Substitutions in a minibinder against an HTH marR-type domain-containing protein

The target was an HTH marR-type domain-containing protein.

Target sequence: MLVKQQAVRPAGLTVAQYAALLVLNDHPGVSAAELARRCRVTPQTMTTILRNLEAADLIVRVPHEVHRNVLETRLTEAGRAAFEVADERASAVERRLADEFSAEERETLRALLARCSKVLTEQA

Starting binder sequence: SAASVFLTVLIPVKAAPPDGLLDVIESSAESVVEELKELADEDDEDAEEERERVKRAGQNALLIASVLFADEGLSQEDSVAFNIAFAAIGDQ

Predicted complex (target, then binder):
Amino acid sequence: MLVKQQAVRPAGLTVAQYAALLVLNDHPGVSAAELARRCRVTPQTMTTILRNLEAADLIVRVPHEVHRNVLETRLTEAGRAAFEVADERASAVERRLADEFSAEERETLRALLARCSKVLTEQA
Amino acid sequence: SAASVFLTVLIPVKAAPPDGLLDVIESSAESVVEELKELADEDDEDAEEERERVKRAGQNALLIASVLFADEGLSQEDSVAFNIAFAAIGDQ
């Protein structure tokens, strides 16, 4: 079981669901089409994600007041609570990995990877 | 191989310019997914073991890249892209 999947599982979320909630937390009221664009997934994939989140009562889809055929997507209270738990746990995984290395070691790794990319691109 | 997948994801993603990062994350994940689908078509335990190694290598590369990018400032869009790519690989 991958560490990030294990981190969000106690909140009842897959990593894909967690990613959608990241967008909804910062952009409440967006449409499914906008969510798909921001997540860079197909509309079909986003439909599946949202159906499962709605079935779990983590989001609501509400008709736009002016454009009734457009649905706005918002977190429920339960959805916000689940997101906060998942977000804290996911962030802790990233912090543990980052804390293994000093800032200088991370900068060195970044520079070495840039050199690798430069060589590979020139050999293309 | 899993070692090849790790480097072919990590190096291009970390080297991506800011205005191309989302596209490189997406294309890297698609390449891993494609390799996992090819391994899934094989019907033996060696292919299954290699599939798990490739999956893990791709996801680990994305996680490491996201941590390294966090030092430079990671936008919400970039964070979402990393998570979606991570999930796409894991779903295979």

All structures and interface effects described here were predicted by computation, not measured.

(1) I11N in helix 1 and E77Q in helix 4 were predicted to be tolerated, performing about as well as the starting binder. Binder I11 had lain against target C116, S117 and L120, whereas the polar N11 touched only S117 and hydrogen-bonded to it. Binder L7 picked up target L120, possibly compensating, and E77 had only grazed target R38. The starting binder remained the current lead.

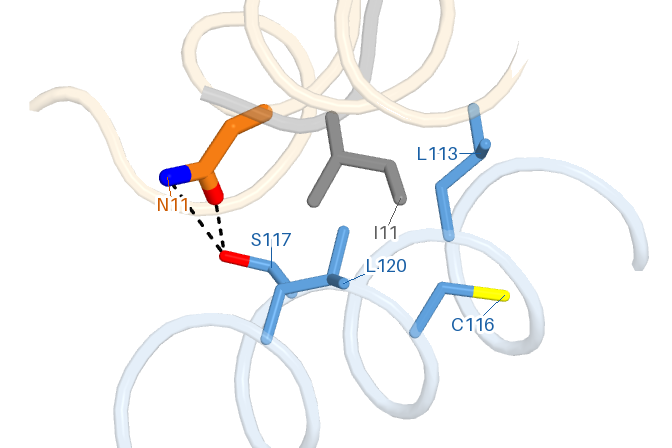
I11N beside target L113, C116, S117 and L120, with the old side chain gray, the new one orange and target residues blue. Dashes in these pictures mark polar contacts in a single prediction; the discussion ignores those that don't recur across predictions.

(2) I84M and F86D, both in helix 4, were predicted to strengthen binding greatly. Binder M84 kept the isoleucine's contacts with target A19, C39 and V41 and also reached A16, suggesting that a longer, flexible side chain fitted this nonpolar patch better. Binder F86 had rested on target L2, K4 and V15, while D86 only brushed K4 and V15, although its charge may have suited the lysine. Neither substitution was tested alone, and both were carried forward.

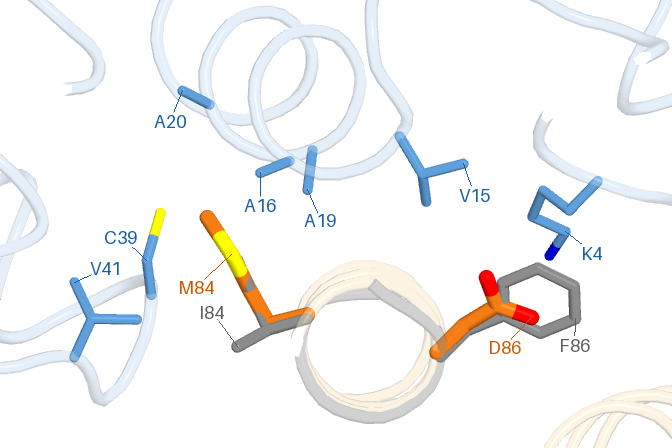
I84M and F86D with target K4, V15, A16, A19, C39 and V41.

(3) With I64L in helix 3 and S79R in helix 4, the design came out ahead in the prediction and became the current lead. Binder L64 settled against target L97 and L109, where isoleucine had scarcely reached L97. Binder S79 had only skimmed target L22, but the long, cationic R79 formed a hydrogen bond to Y18 and a salt bridge with D87. Either gain could have outweighed the lost hydrogen bond from binder Q76 to the target L22 backbone.

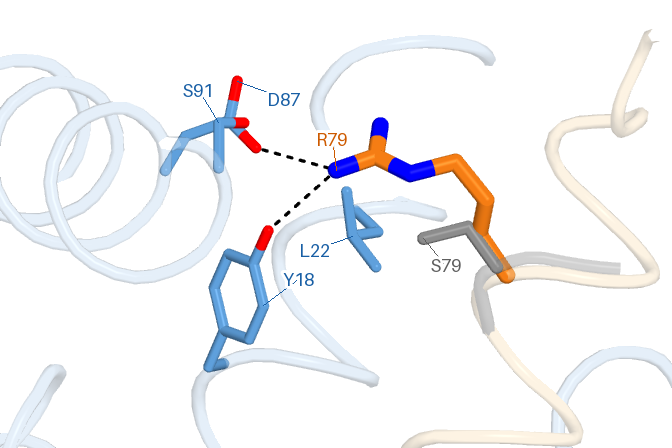
S79R among target Y18, L22, D87 and S91.

(4) The predicted effect of D71E in helix 3 with N83D in helix 4 was strongly negative. Binder E71 retained the salt bridges to target R106 and R110 but stopped packing against R110. Binder D83 replaced asparagine's hydrogen bond to target K4 with a salt bridge and lay against V15, Y18 and A19. Burying a charge in these largely nonpolar surroundings may have cost more than the ion pair returned.

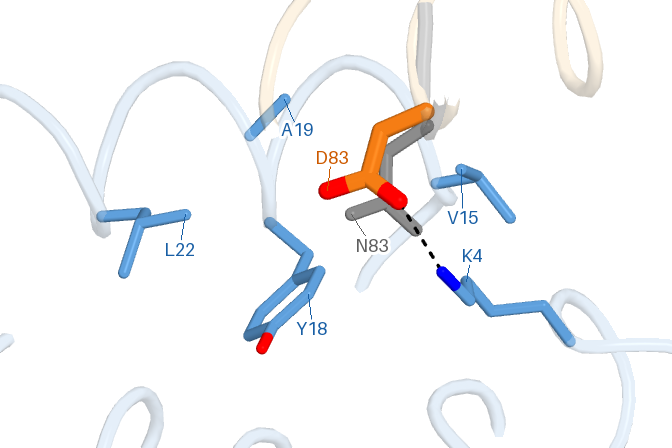
N83D with target K4, V15, Y18, A19 and L22.

(5) I11V in helix 1 and N83Q in helix 4 were predicted to be severely damaging. In the current lead, binder I11 contacted target C116 and S117, while binder N83 sat against target Y18 and hydrogen-bonded to K4. The new complex could not be modelled reliably, so contacts could not explain the loss.

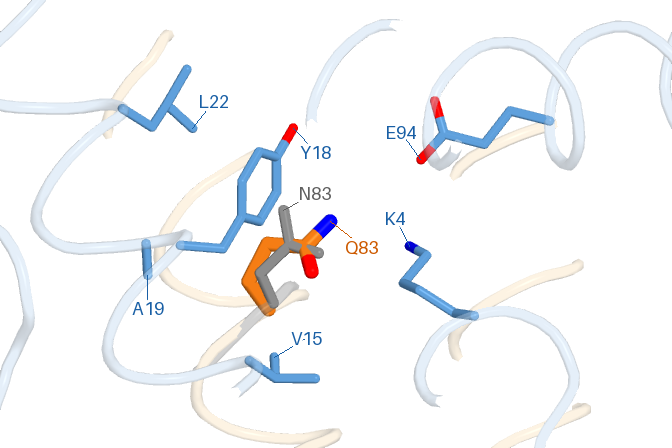
N83Q near target K4, V15, Y18 and E94.

(6) Pairing L64Y in helix 3 with N83D put the design far behind in the prediction. The bulkier binder Y64 touched target L97 but lost L109, and binder D71 no longer packed against target R106 and R110. Binder D83 again paired with target K4 beside Y18 and A19. The resemblance to design 4 cast suspicion on N83D, although it was never tested alone.

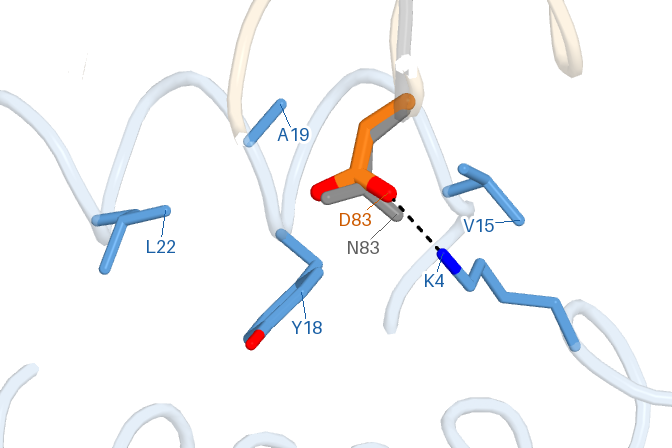
N83D surrounded by target K4, V15, Y18, A19 and L22.

(7) V80T and M84I, both in helix 4, were predicted to weaken binding substantially. Binder T80 kept target V23 and C39 but exchanged L22 for A19, bringing a hydroxyl into a hydrophobic patch. Restoring binder I84 gave up target A16, and binder Q76 lost its hydrogen bond to target D26. Added polarity, shorter reach or both could have been responsible.

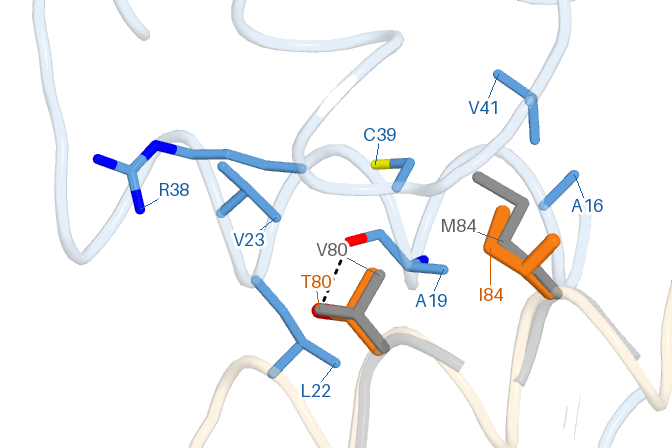
V80T and M84I with target A16, A19, L22, V23, C39 and V41.

(8) The helix 2 substitutions D23W and E26Y came out about level with the current lead in the prediction and were not kept. The original acidic residues had formed salt bridges with target R40. Binder W23 found no stable partner, but Y26 leaned on target R40 and hydrogen-bonded to the C39 backbone. Together with new backbone hydrogen bonds from binder P12 and V13 to target S117 and T121, respectively, this may have offset the losses.

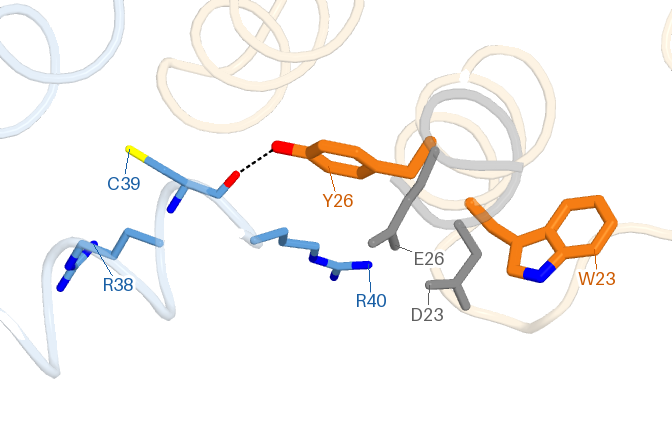
D23W and E26Y beside target R38, C39 and R40.

(9) For I11N in helix 1 with V80W in helix 4, the predicted effect was sharply negative. Binder N11 lost target C116, but its tolerance in design 1 made V80W the likelier cause. The tryptophan left target L22 and reached A19, A20 and M46. Meanwhile, binder R79 lost its hydrogen bond to target Y18, and binder N83 and M84 lost packing against target K4 and C39, respectively. The large ring may have displaced its neighbours.

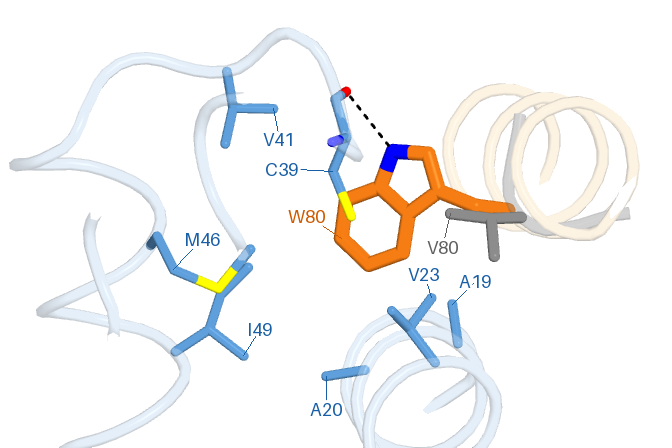
V80W among target A19, A20, V23, C39 and M46.

(10) Q76Y alone, in helix 4, was predicted to be highly damaging. Binder Q76 had both touched and hydrogen-bonded to target D26, whereas tyrosine lay against D26 and H27 without that bond. The rigid ring apparently fitted this site too poorly to make up for the lost interaction.

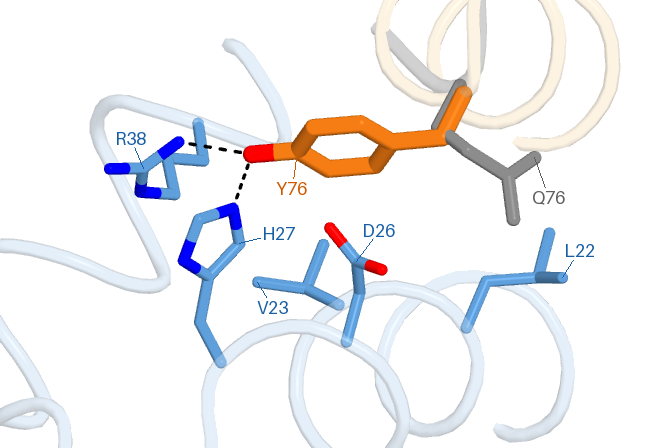
Q76Y with target L22, V23, D26 and H27.

(11) R56G in helix 3 and A87F in helix 4 left the design far behind the current lead in the prediction. Binder R56 had no persistent target contact and G56 only grazed target M1, although glycine can destabilize a helix. Binder A87 had nestled against target V15 and A16, while F87 kept only A16. Binder N83 and D86 also lost packing against target K4, consistent with crowding by the ring.

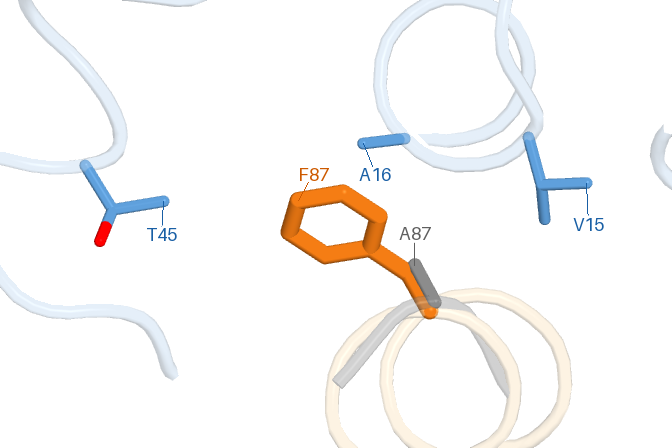
A87F beside target V15, A16 and T45.

(12) D86P in helix 4 was predicted to weaken binding greatly. Binder D86 had contacted target K4 and V15, but the proline design gave no dependable bound arrangement. Proline lacks the backbone amide hydrogen used in helical bonding and may have distorted this segment.

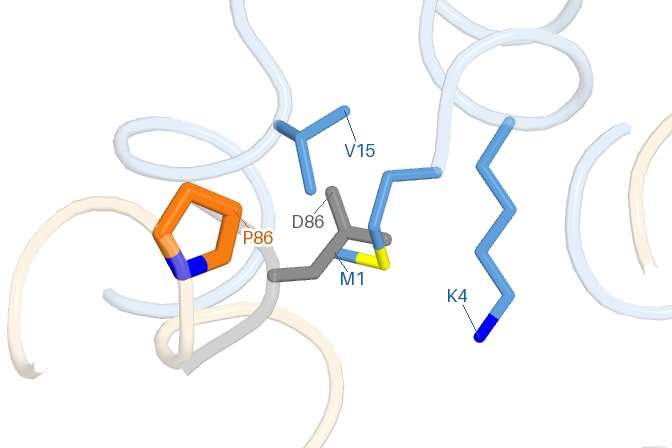
D86P near target M1, K4 and V15.

(13) K14L in helix 1 and D71L in helix 3 had a large negative predicted effect. Binder L14 kept target L113 but lost R110. Binder L71 still touched target R106 but could not reproduce aspartate's salt bridges to R106 and R110, and binder E72 also lost its bridge to R110. Leaving these arginines without acidic partners was a plausible cause.

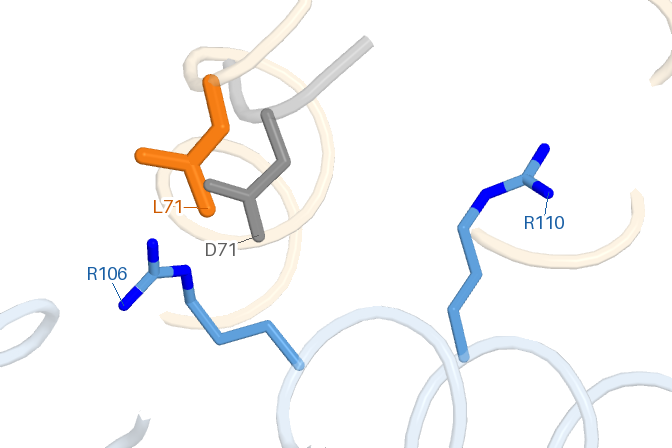
D71L with target R106 and R110.

(14) K14T alone, in helix 1, was predicted to be advantageous and was carried into the current lead. Binder T14 retained target L113 without reaching R110. Binder D71 also lost target R110, and binder L64 lost target L109, so the contacts did not explain the gain. Removing a positive charge near R110 may have relieved repulsion, a benefit that D71L could have masked in design 13.

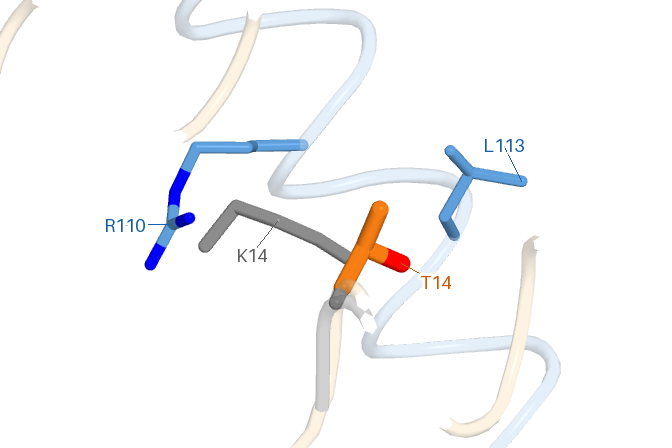
K14T beside target R110 and L113.

(15) The predicted effect of F69Y in helix 3 with Q76M in helix 4 was positive, and both were kept. Binder Y69 gave up phenylalanine's contact with target R110, which instead gained a hydrogen bond to the binder L68 backbone, a salt bridge with D71 and packing with E72. Binder M76 lost the hydrogen bond to target D26 but lay against both D26 and V23. Flexible methionine may have found nonpolar packing that tyrosine missed in design 10, although its contribution was not isolated.

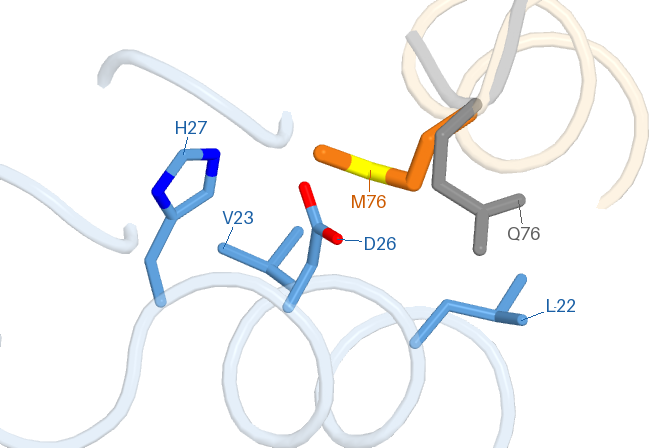
Q76M with target L22, V23, D26 and H27.

(16) L63D in helix 3 and D86Y in helix 4 came out behind in the prediction. Binder D63 traded leucine's hydrophobic contact with target L97 for a salt bridge with K4. Binder Y86 kept target K4 and V15 but left M1, hydrogen-bonding to the backbone of K4 instead. Binder V67 also lost target E94, and binder D71 its bridge to target R110, suggesting that helix 3 was less well seated despite new contacts from helix 4.

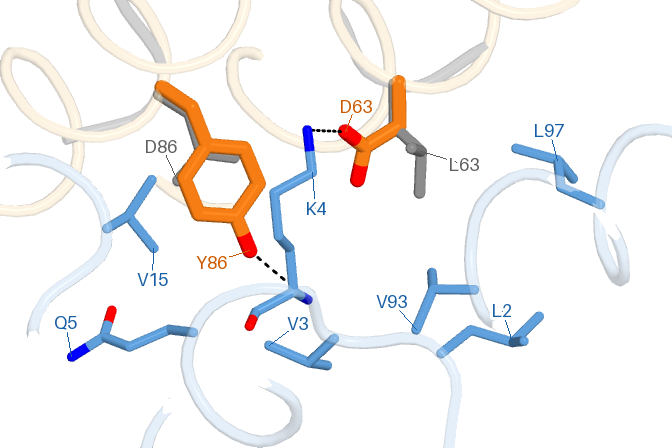
L63D and D86Y among target L2, K4, V15, V93 and L97.

Design 15 was the best overall and came out far ahead of the starting binder in the prediction. It carried K14T, I64L, F69Y, Q76M, S79R, I84M and F86D.

Final binder sequence: SAASVFLTVLIPVTAAPPDGLLDVIESSAESVVEELKELADEDDEDAEEERERVKRAGQNALLLASVLYADEGLSMEDRVAFNMADAAIGDQ

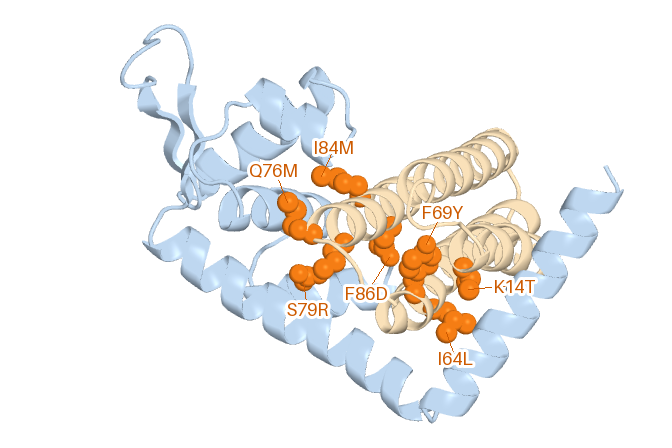
The whole final complex, with the target pale blue, the binder pale orange and side chains that differ from the start as orange spheres.

On binder helix 4, the predictions favored flexible nonpolar residues at 76 and 84 and compact ones at 80 and 87, covering target V15, A16, A19, L22, V23, C39 and V41. The favored polar residues were arginine at 79 for target Y18 and D87, neutral asparagine at 83 for target K4, and aspartate at 86 near target M1 and K4.

Elsewhere, they favored hydrophobic binder residues at 63, 67 and 68 along the target surface around L97 and L109, acids at 71 and 72 facing target R106 and R110, and threonine over lysine at 14. Binder position 11 and the acids at 23 and 26 were more forgiving. The predictions argued against tyrosine at 76 and proline at 86 and, less certainly because these substitutions came in pairs, against large rings at 80 or 87, aspartate at 63 or 83, and loss of the charge at 71.